An arginine near the end of a short stretch of helix sits at the centre of this site, on a globin from Nitrospirota. Beside it lie a histidine and a glutamine in a loop, and a second helix bearing both charged and hydrophobic side chains. The binder is an antibody Fv. The structures and outcomes here all come from computation, so each verdict reflects a predicted interface and never a measured affinity.

The target sequence is: MSDVLKSFQRVRHQGLAEKFYEALLQADPRIKMMFKNTNFERQRELFVHGVLMLIEYANGKTLGEMAIKRLGELHSRRKMSVPPDLYPIWVNCLVETLAKLDPEFSPALDRQWRETLQKGLDVMTRMY

The starting Fv is: VH: EVQLEQSGAELMKPGASVKISCKATGYIYPFLFIEWIKQRPGHSLEWIGEIDVVIGTTYYNEKVKGKVTFTADASSNTAYMQLSSLTSEDSAVYYCARSLVTTKYWGQGTTLTVSS VL: DIELTQSPATLSVTPGDSVSLSCRASQSIKDNLHWYQQKSHESPRLLIKYASTSVSGIPSRFSGSGSGTDFTLSINSVETEDFGVYFCQQVRNLQRTFGGGTKLDIK

Predicted structure:
């Protein structure tokens, strides 16, 4: 099991999704507007699912590969038109939240998380 | 809505093994985490562990190592818990629950009775 | 393991009373505490998450407070349907644990 997956399992039950969205909605006015009519109970489940897909993709799993291609299409100009310049903001909010929650968080784990997330987000960016 | 259906009650003899199932239905994501909880009559809830149904990764309470084995069938969204070498201390209601963000969705429970 | 101590073990009240149930952790768990209700012959039901956050579909008479080691579940104006057992659960680490429970009985 990768260090990133172990980190995620430690914090998944500590309110990761809730604290993440608190940070995300404050980070950029475009993001706050995109979520104005959102059911956050469901959105928090989709968030957990999306993070797992990014981890699985980075670990070379077929399920992760299929999922990231689907997420890339949904976020592309053909569907929801989520600008890829929002992805760095999303990553920063997630990693800053992880740093507050994970007692084993370190500069090494920060780098591992960012590298892991970036692999799938690069695919989604190219699919825009 | 997510629903968890567990297999029916079991009456077993000491020394036997039993396998309890938990099938998730309703709105299901590609990932499904099922945790298992034990409750002996008149006692509190005891966390046994959890399984990622899709990947098969398992996490056990240290106190149940050697007693409990989790397995899963991702194609049917079903988790299984096997209890081995049954004793009267294993007599309990066993719940499965979905643990993606919080533990909101619970199965109905499976009563296991171990008697000589 | 992180131990959770619930008190009192049993609480006898008349419908309409307001009550408070205590859960104390053996070490700080921040806000990583959930409250559950279990009625006779039923599965547990999540009432409060992360010490004080409401859960959809739960009556507003249920509320939670506390952080660190000392936590309280409050029930304002107990109704006949509220009798049962209440459990706290810590989720601070992977080895999740429950308290011993508080039984809420009719007086």

Binder residues carry H: or L: for the heavy or light chain, numbered sequentially along each, and target residues have no prefix. At the start, that arginine, Arg12, forms a salt bridge with H:Glu50, lies against H:Phe33 and hydrogen-bonds to the backbone of H:Ser99 and H:Leu100. CDR-H1 covers the helix around His49, while the light chain meets the loop from His13 to Gly15.

The first mutant changes L:arginine 92 to glutamine and L:arginine 96 to leucine, and ranks far lower than the start. These CDR-L3 arginines hydrogen-bond to Gln14 and His13 respectively, and without them no reliable binding mode emerges. Any relief from removing the positive charge near Arg12 seems outweighed by the loss of polar contacts.

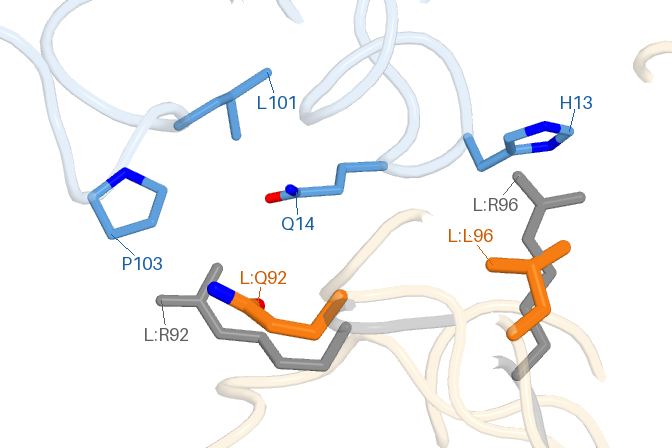
L:arginine 92 to glutamine and L:arginine 96 to leucine near His13 and Gln14, with old side chains gray, new ones orange and target residues blue. Dashes in these pictures mark polar contacts in a single prediction; some don't hold up in repeat predictions, and the text doesn't count them.

Changing H:arginine 98 to lysine, H:leucine 100 to proline and L:arginine 96 to valine reduces predicted binding. The lysine keeps the salt bridge to Glu45, but the proline gives up the leucine's contacts with Arg12, Glu45 and Val48, the valine leaves His13, and the Fv shifts. Proline has no backbone NH and restricts the loop, which may disturb how CDR-H3 holds Arg12.

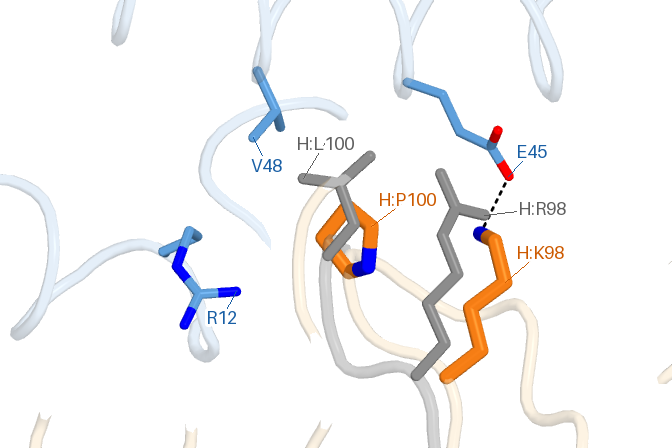
H:leucine 100 to proline and H:arginine 98 to lysine, with Arg12, Glu45 and Val48.

With H:phenylalanine 31 to methionine, predicted binding is essentially unchanged. This CDR-H1 position still covers His49, Leu52 and Met53, though it no longer reaches Glu56 or Leu63. A flexible hydrophobic chain apparently serves about as well as the ring, and the starting design remains the running best.

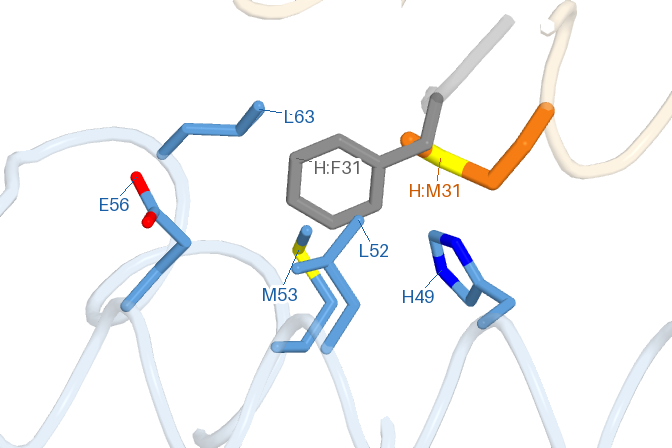
H:phenylalanine 31 to methionine among His49, Leu52, Met53, Glu56 and Leu63.

The next mutant pairs H:threonine 102 to aspartate with L:valine 91 to threonine, and ranks higher. L:Thr91 keeps the valine's shape against His13 and adds a hydrogen bond to that residue's backbone, a plausible source of the gain. H:Asp102, in CDR-H3, comes close to the like charge of Glu18, while neighbouring H:Val101 gains contact with Arg44. Their separate effects are unknown, and both substitutions go into the running best.

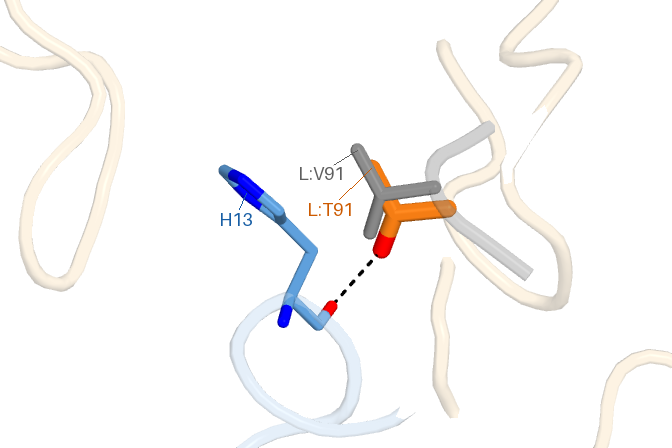
L:valine 91 to threonine beside His13.

Combining H:valine 101 to leucine, L:lysine 30 to arginine and L:serine 54 to leucine improves predicted binding. The longer H:Leu101 retains Arg44, Glu45 and Val48 and extends to Ala17. In CDR-L1, L:Arg30 hydrogen-bonds to the backbone of Lys100, which the lysine only grazed. L:Leu54, like the serine, makes no lasting contact. Added reach may explain the gain despite some lost contact with Glu18 and Leu63, and all three are carried forward.

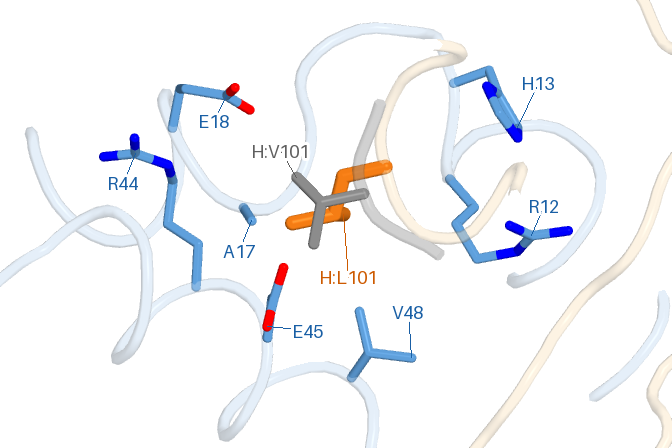
H:valine 101 to leucine, with Ala17, Arg44, Glu45 and Val48.

H:serine 99 to leucine, on its own, ranks far lower. The serine's backbone hydrogen-bonds to Arg12 and His13, whereas the mutant has no dependable placement on the target. Since leucine has the same backbone groups, its bulk or the missing hydroxyl probably upsets the fit of CDR-H3.

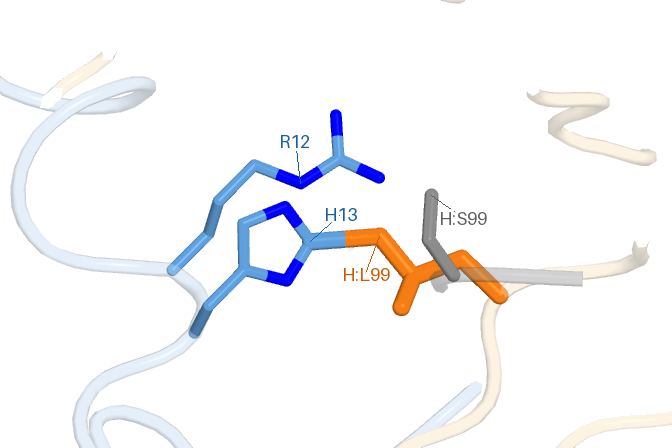
H:serine 99 to leucine next to Arg12 and His13.

Predicted binding is reduced by H:phenylalanine 33 to serine. The CDR-H1 ring rests on Arg12 and Leu52, while serine only brushes the arginine. H:Asp52 picks up a salt bridge to Arg12, but the bond from the H:Ser99 backbone to Arg12 disappears. The ring likely holds the arginine in position in a way that an extra charge cannot replace.

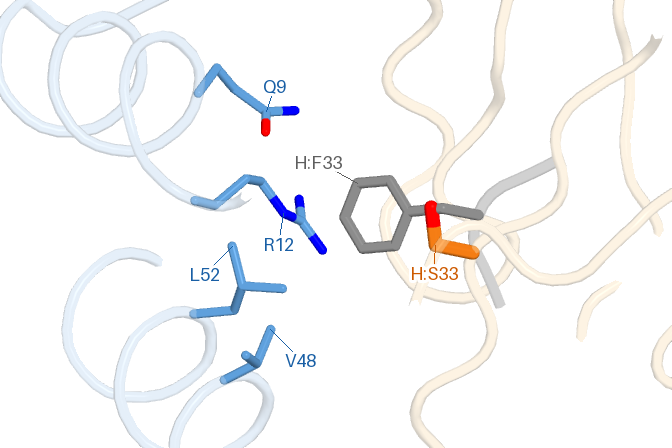
H:phenylalanine 33 to serine, with Gln9, Arg12, Val48 and Leu52.

Changing H:aspartate 52 to serine, in CDR-H2, improves predicted binding. The aspartate scarcely meets the target's Leu52, and the serine has no steady partner. The gains appear in CDR-H1, where H:Tyr27 hydrogen-bonds to His49, H:Pro30 meets Met53 and H:Phe31 meets Glu56. Removing a charge beside a hydrophobic patch may let that loop settle. This becomes the running best.

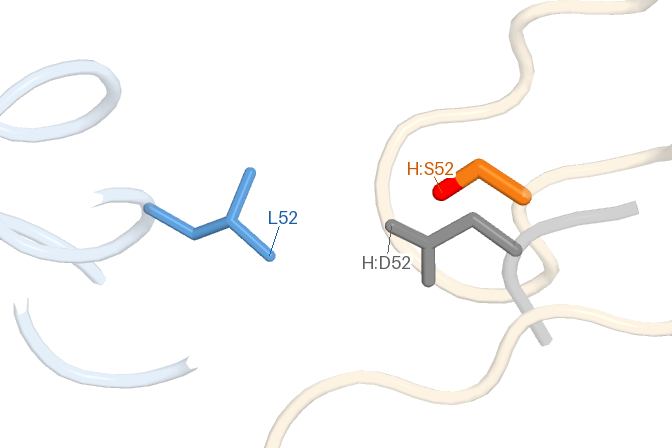
H:aspartate 52 to serine near the target's Leu52.

A mutant with H:serine 99 to isoleucine and H:leucine 101 to lysine ranks far lower. It cannot be placed with any confidence, leaving the former contacts with Arg12, His13 and the helix around Glu45 unsupported. Isoleucine again puts bulk at H:99, and lysine would bring a positive charge close to Arg44, so either could be responsible.

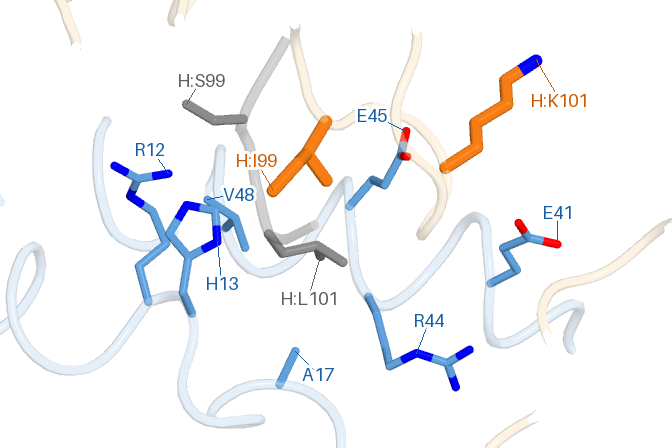
H:leucine 101 to lysine and H:serine 99 to isoleucine, overlaid on the earlier design's pose, with Arg12, His13, Arg44 and Glu45.

H:leucine 100 to aspartate together with L:asparagine 32 to leucine greatly reduces predicted binding. L:Leu32 still lies against Gln14, as the asparagine did. H:Asp100, however, loses the backbone bond to Arg12 and the packing on Val48 and His49, and hardly touches Glu45. A carboxylate seems poorly suited to a partly hydrophobic surface next to a glutamate.

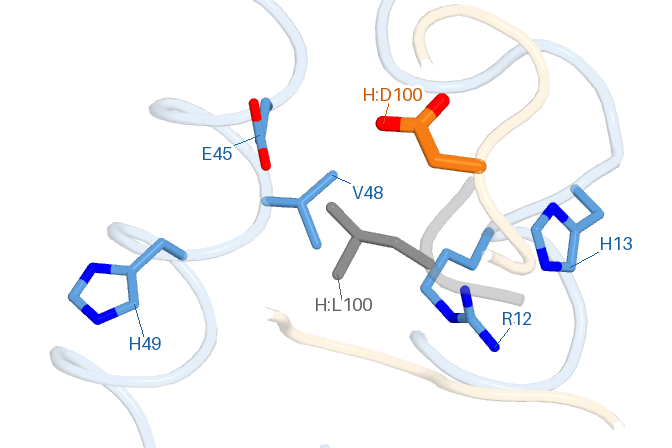
H:leucine 100 to aspartate, with Arg12, Glu45, Val48 and His49.

The next mutant takes H:phenylalanine 31 to leucine, H:leucine 101 to valine and L:arginine 30 to lysine, and it ranks lower. H:Leu31 loses the ring's whole footprint from His49 to Leu63, and H:Val101 falls short of Val48, while L:Lys30 keeps the bond to Lys100. The heavy-chain losses are the likelier cause. Given the earlier methionine result, H:31 may need reach more than aromaticity.

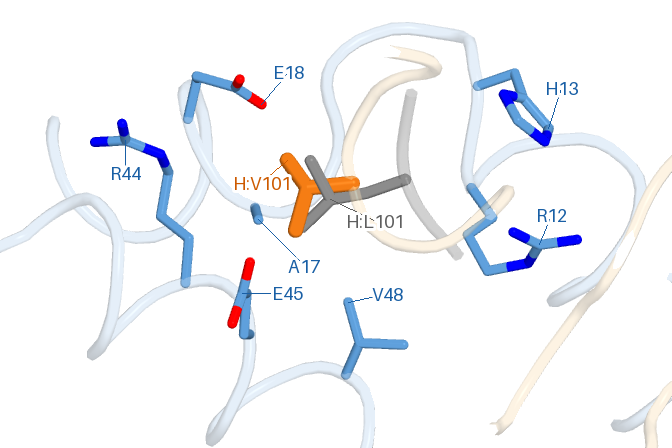
H:leucine 101 to valine, with Arg44, Glu45 and Val48.

With H:tyrosine 29 to valine and H:serine 99 to histidine, predicted binding is sharply reduced. The CDR-H1 tyrosine lies on Leu46 and His49, and the serine's backbone bonds to Arg12 and His13. Both replacements merely skim Glu45, and other CDR-H1 contacts with His49, Leu52 and Met53 go too. Valine is probably too short and histidine too large.

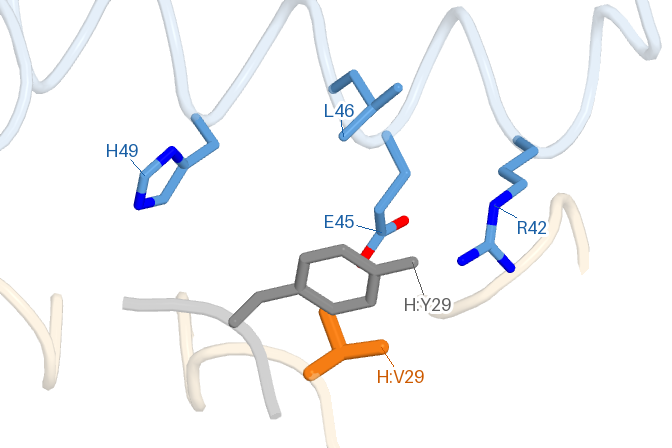
H:tyrosine 29 to valine, with Glu45, Leu46 and His49.

H:tyrosine 29 to isoleucine with H:isoleucine 55 to valine ranks lower. H:Ile29 leaves Leu46 and His49 for a glancing contact with Arg42, and H:Tyr27 also moves from His49 to Arg42. In CDR-H2, H:Val55 keeps Glu56 but trades Leu5 for Leu52. Here H:Ser99 is intact, which suggests that the tyrosine ring matters in its own right, though the valine may contribute.

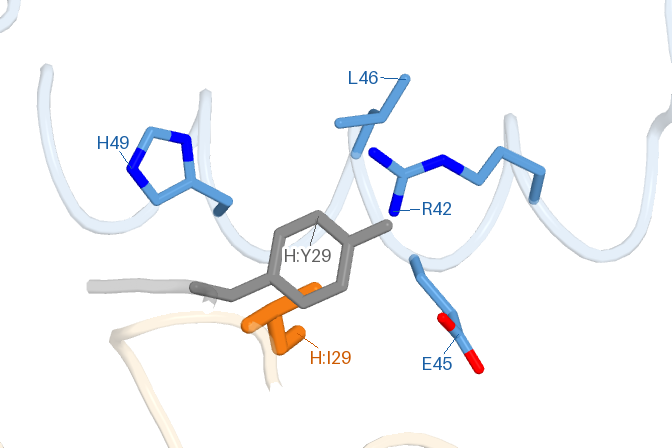
H:tyrosine 29 to isoleucine, with Arg42, Leu46 and His49.

Substituting H:glutamate 50 to tyrosine, H:leucine 100 to methionine and L:leucine 94 to isoleucine gives a mutant that ranks far lower. No convincing complex is predicted. The original residues engage Arg12, the helix around Val48, and Arg10 respectively. Replacing the salt-bridge partner of Arg12 with a large neutral ring is the most drastic change chemically, but it is not tested alone.

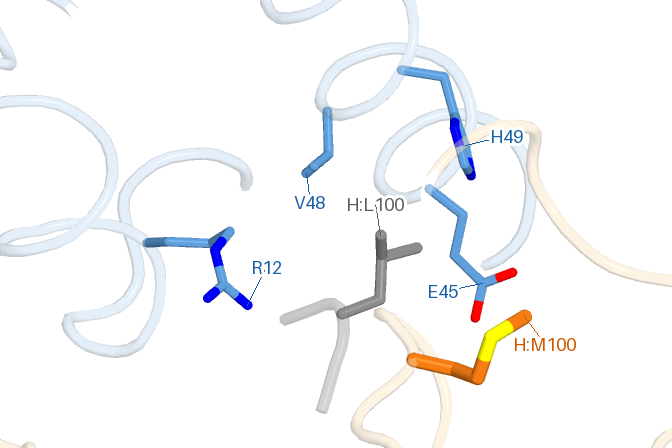
H:leucine 100 to methionine, overlaid on the earlier design's pose, with Arg12, Glu45, Val48 and His49.

When H:tyrosine 29 to valine is paired with H:serine 99 to aspartate, predicted binding is greatly reduced. The aspartate exchanges the serine's backbone bonds for a salt bridge to Arg12 and a hydrogen bond to His13, which looks attractive locally. Yet H:Val29 has no stable contact, and its CDR-H1 neighbours lose contacts with His49, Leu52 and Met53. The new ion pair does not appear to compensate for that loosening.

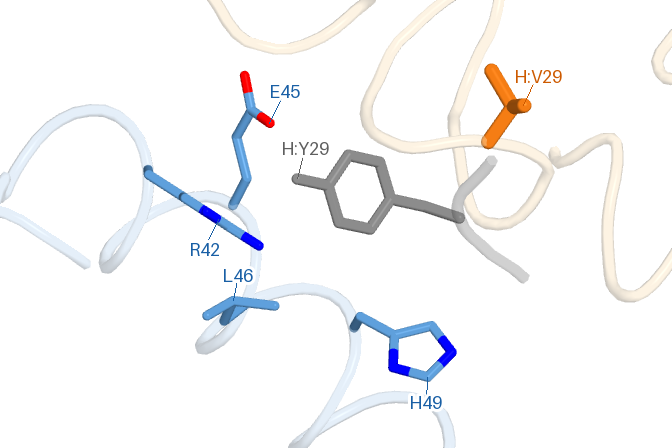
H:tyrosine 29 to valine, with Arg42, Glu45, Leu46 and His49.

H:leucine 100 to phenylalanine ranks lower. The ring keeps the leucine's contacts and adds Leu52, so its own contacts do not explain the result. Nearby, H:Tyr27 loses its bond to His49, and H:Ser99 bonds to His13 through its side chain instead of its backbone. The extra bulk may be displacing its neighbours.

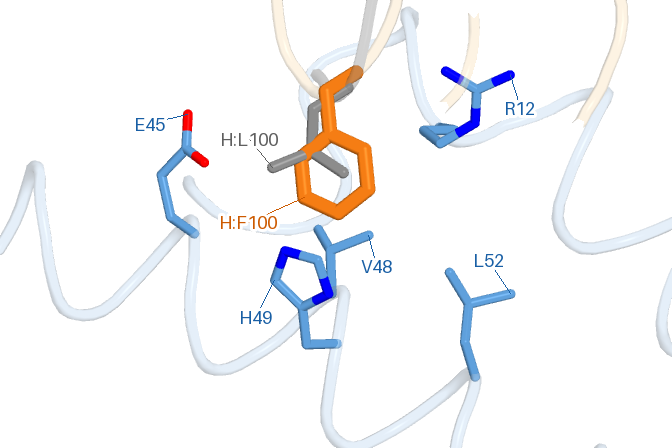
H:leucine 100 to phenylalanine among Arg12, Glu45, Val48, His49 and Leu52.

Changing H:phenylalanine 33 to glycine and H:glutamate 50 to aspartate reduces predicted binding by a large margin. The aspartate still pairs with Arg12, but glycine offers nothing to Gln9, Arg12 or Leu52, and H:Pro30 comes away from His49 and Met53. As with serine at H:33, charge pairing seems insufficient without the ring, and the shorter acid may add to the cost.

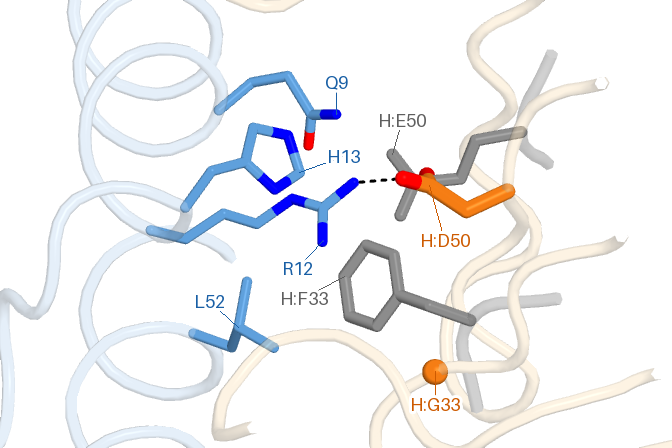
H:glutamate 50 to aspartate and H:phenylalanine 33 to glycine, with Gln9, Arg12, His13 and Leu52.

The best design overall is the one reached with H:aspartate 52 to serine, which also carries H:Leu101, H:Asp102, L:Arg30, L:Leu54 and L:Thr91. It ranks far higher than the start, and its interface is predicted with confidence.

Its sequence is: VH: EVQLEQSGAELMKPGASVKISCKATGYIYPFLFIEWIKQRPGHSLEWIGEISVVIGTTYYNEKVKGKVTFTADASSNTAYMQLSSLTSEDSAVYYCARSLLDTKYWGQGTTLTVSS VL: DIELTQSPATLSVTPGDSVSLSCRASQSIRDNLHWYQQKSHESPRLLIKYASTLVSGIPSRFSGSGSGTDFTLSINSVETEDFGVYFCQQTRNLQRTFGGGTKLDIK

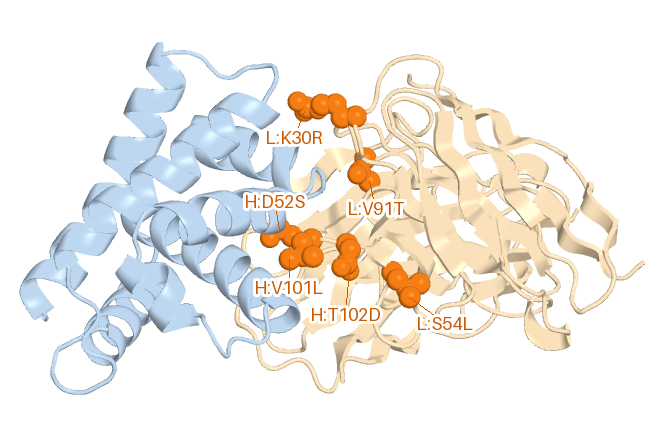
The whole final complex, with the target pale blue, the binder pale orange and the side chains that differ from the start as orange spheres.

The predictions favor a binder that encloses Arg12, with an acid at H:50, an aromatic ring at H:33 and the backbone of a small serine at H:99. Along the helix from Arg44 to Met53 they favor tyrosine at H:29, a far-reaching hydrophobic residue such as phenylalanine or methionine at H:31, and leucines at H:100 and H:101, with a positive charge at H:98 for Glu45. Neutral serine is preferred to aspartate at H:52. The His13 and Gln14 loop appears to want polar partners, namely threonine at L:91 and arginines at L:92 and L:96, while arginine at L:30 reaches Lys100, though these light-chain preferences rest on combined substitutions. The changes to avoid are bulk at H:99, proline, acid or a larger ring at H:100, and trimming the rings at H:29 and H:33. In these models, a new salt bridge to Arg12 does not make up for lost packing around it.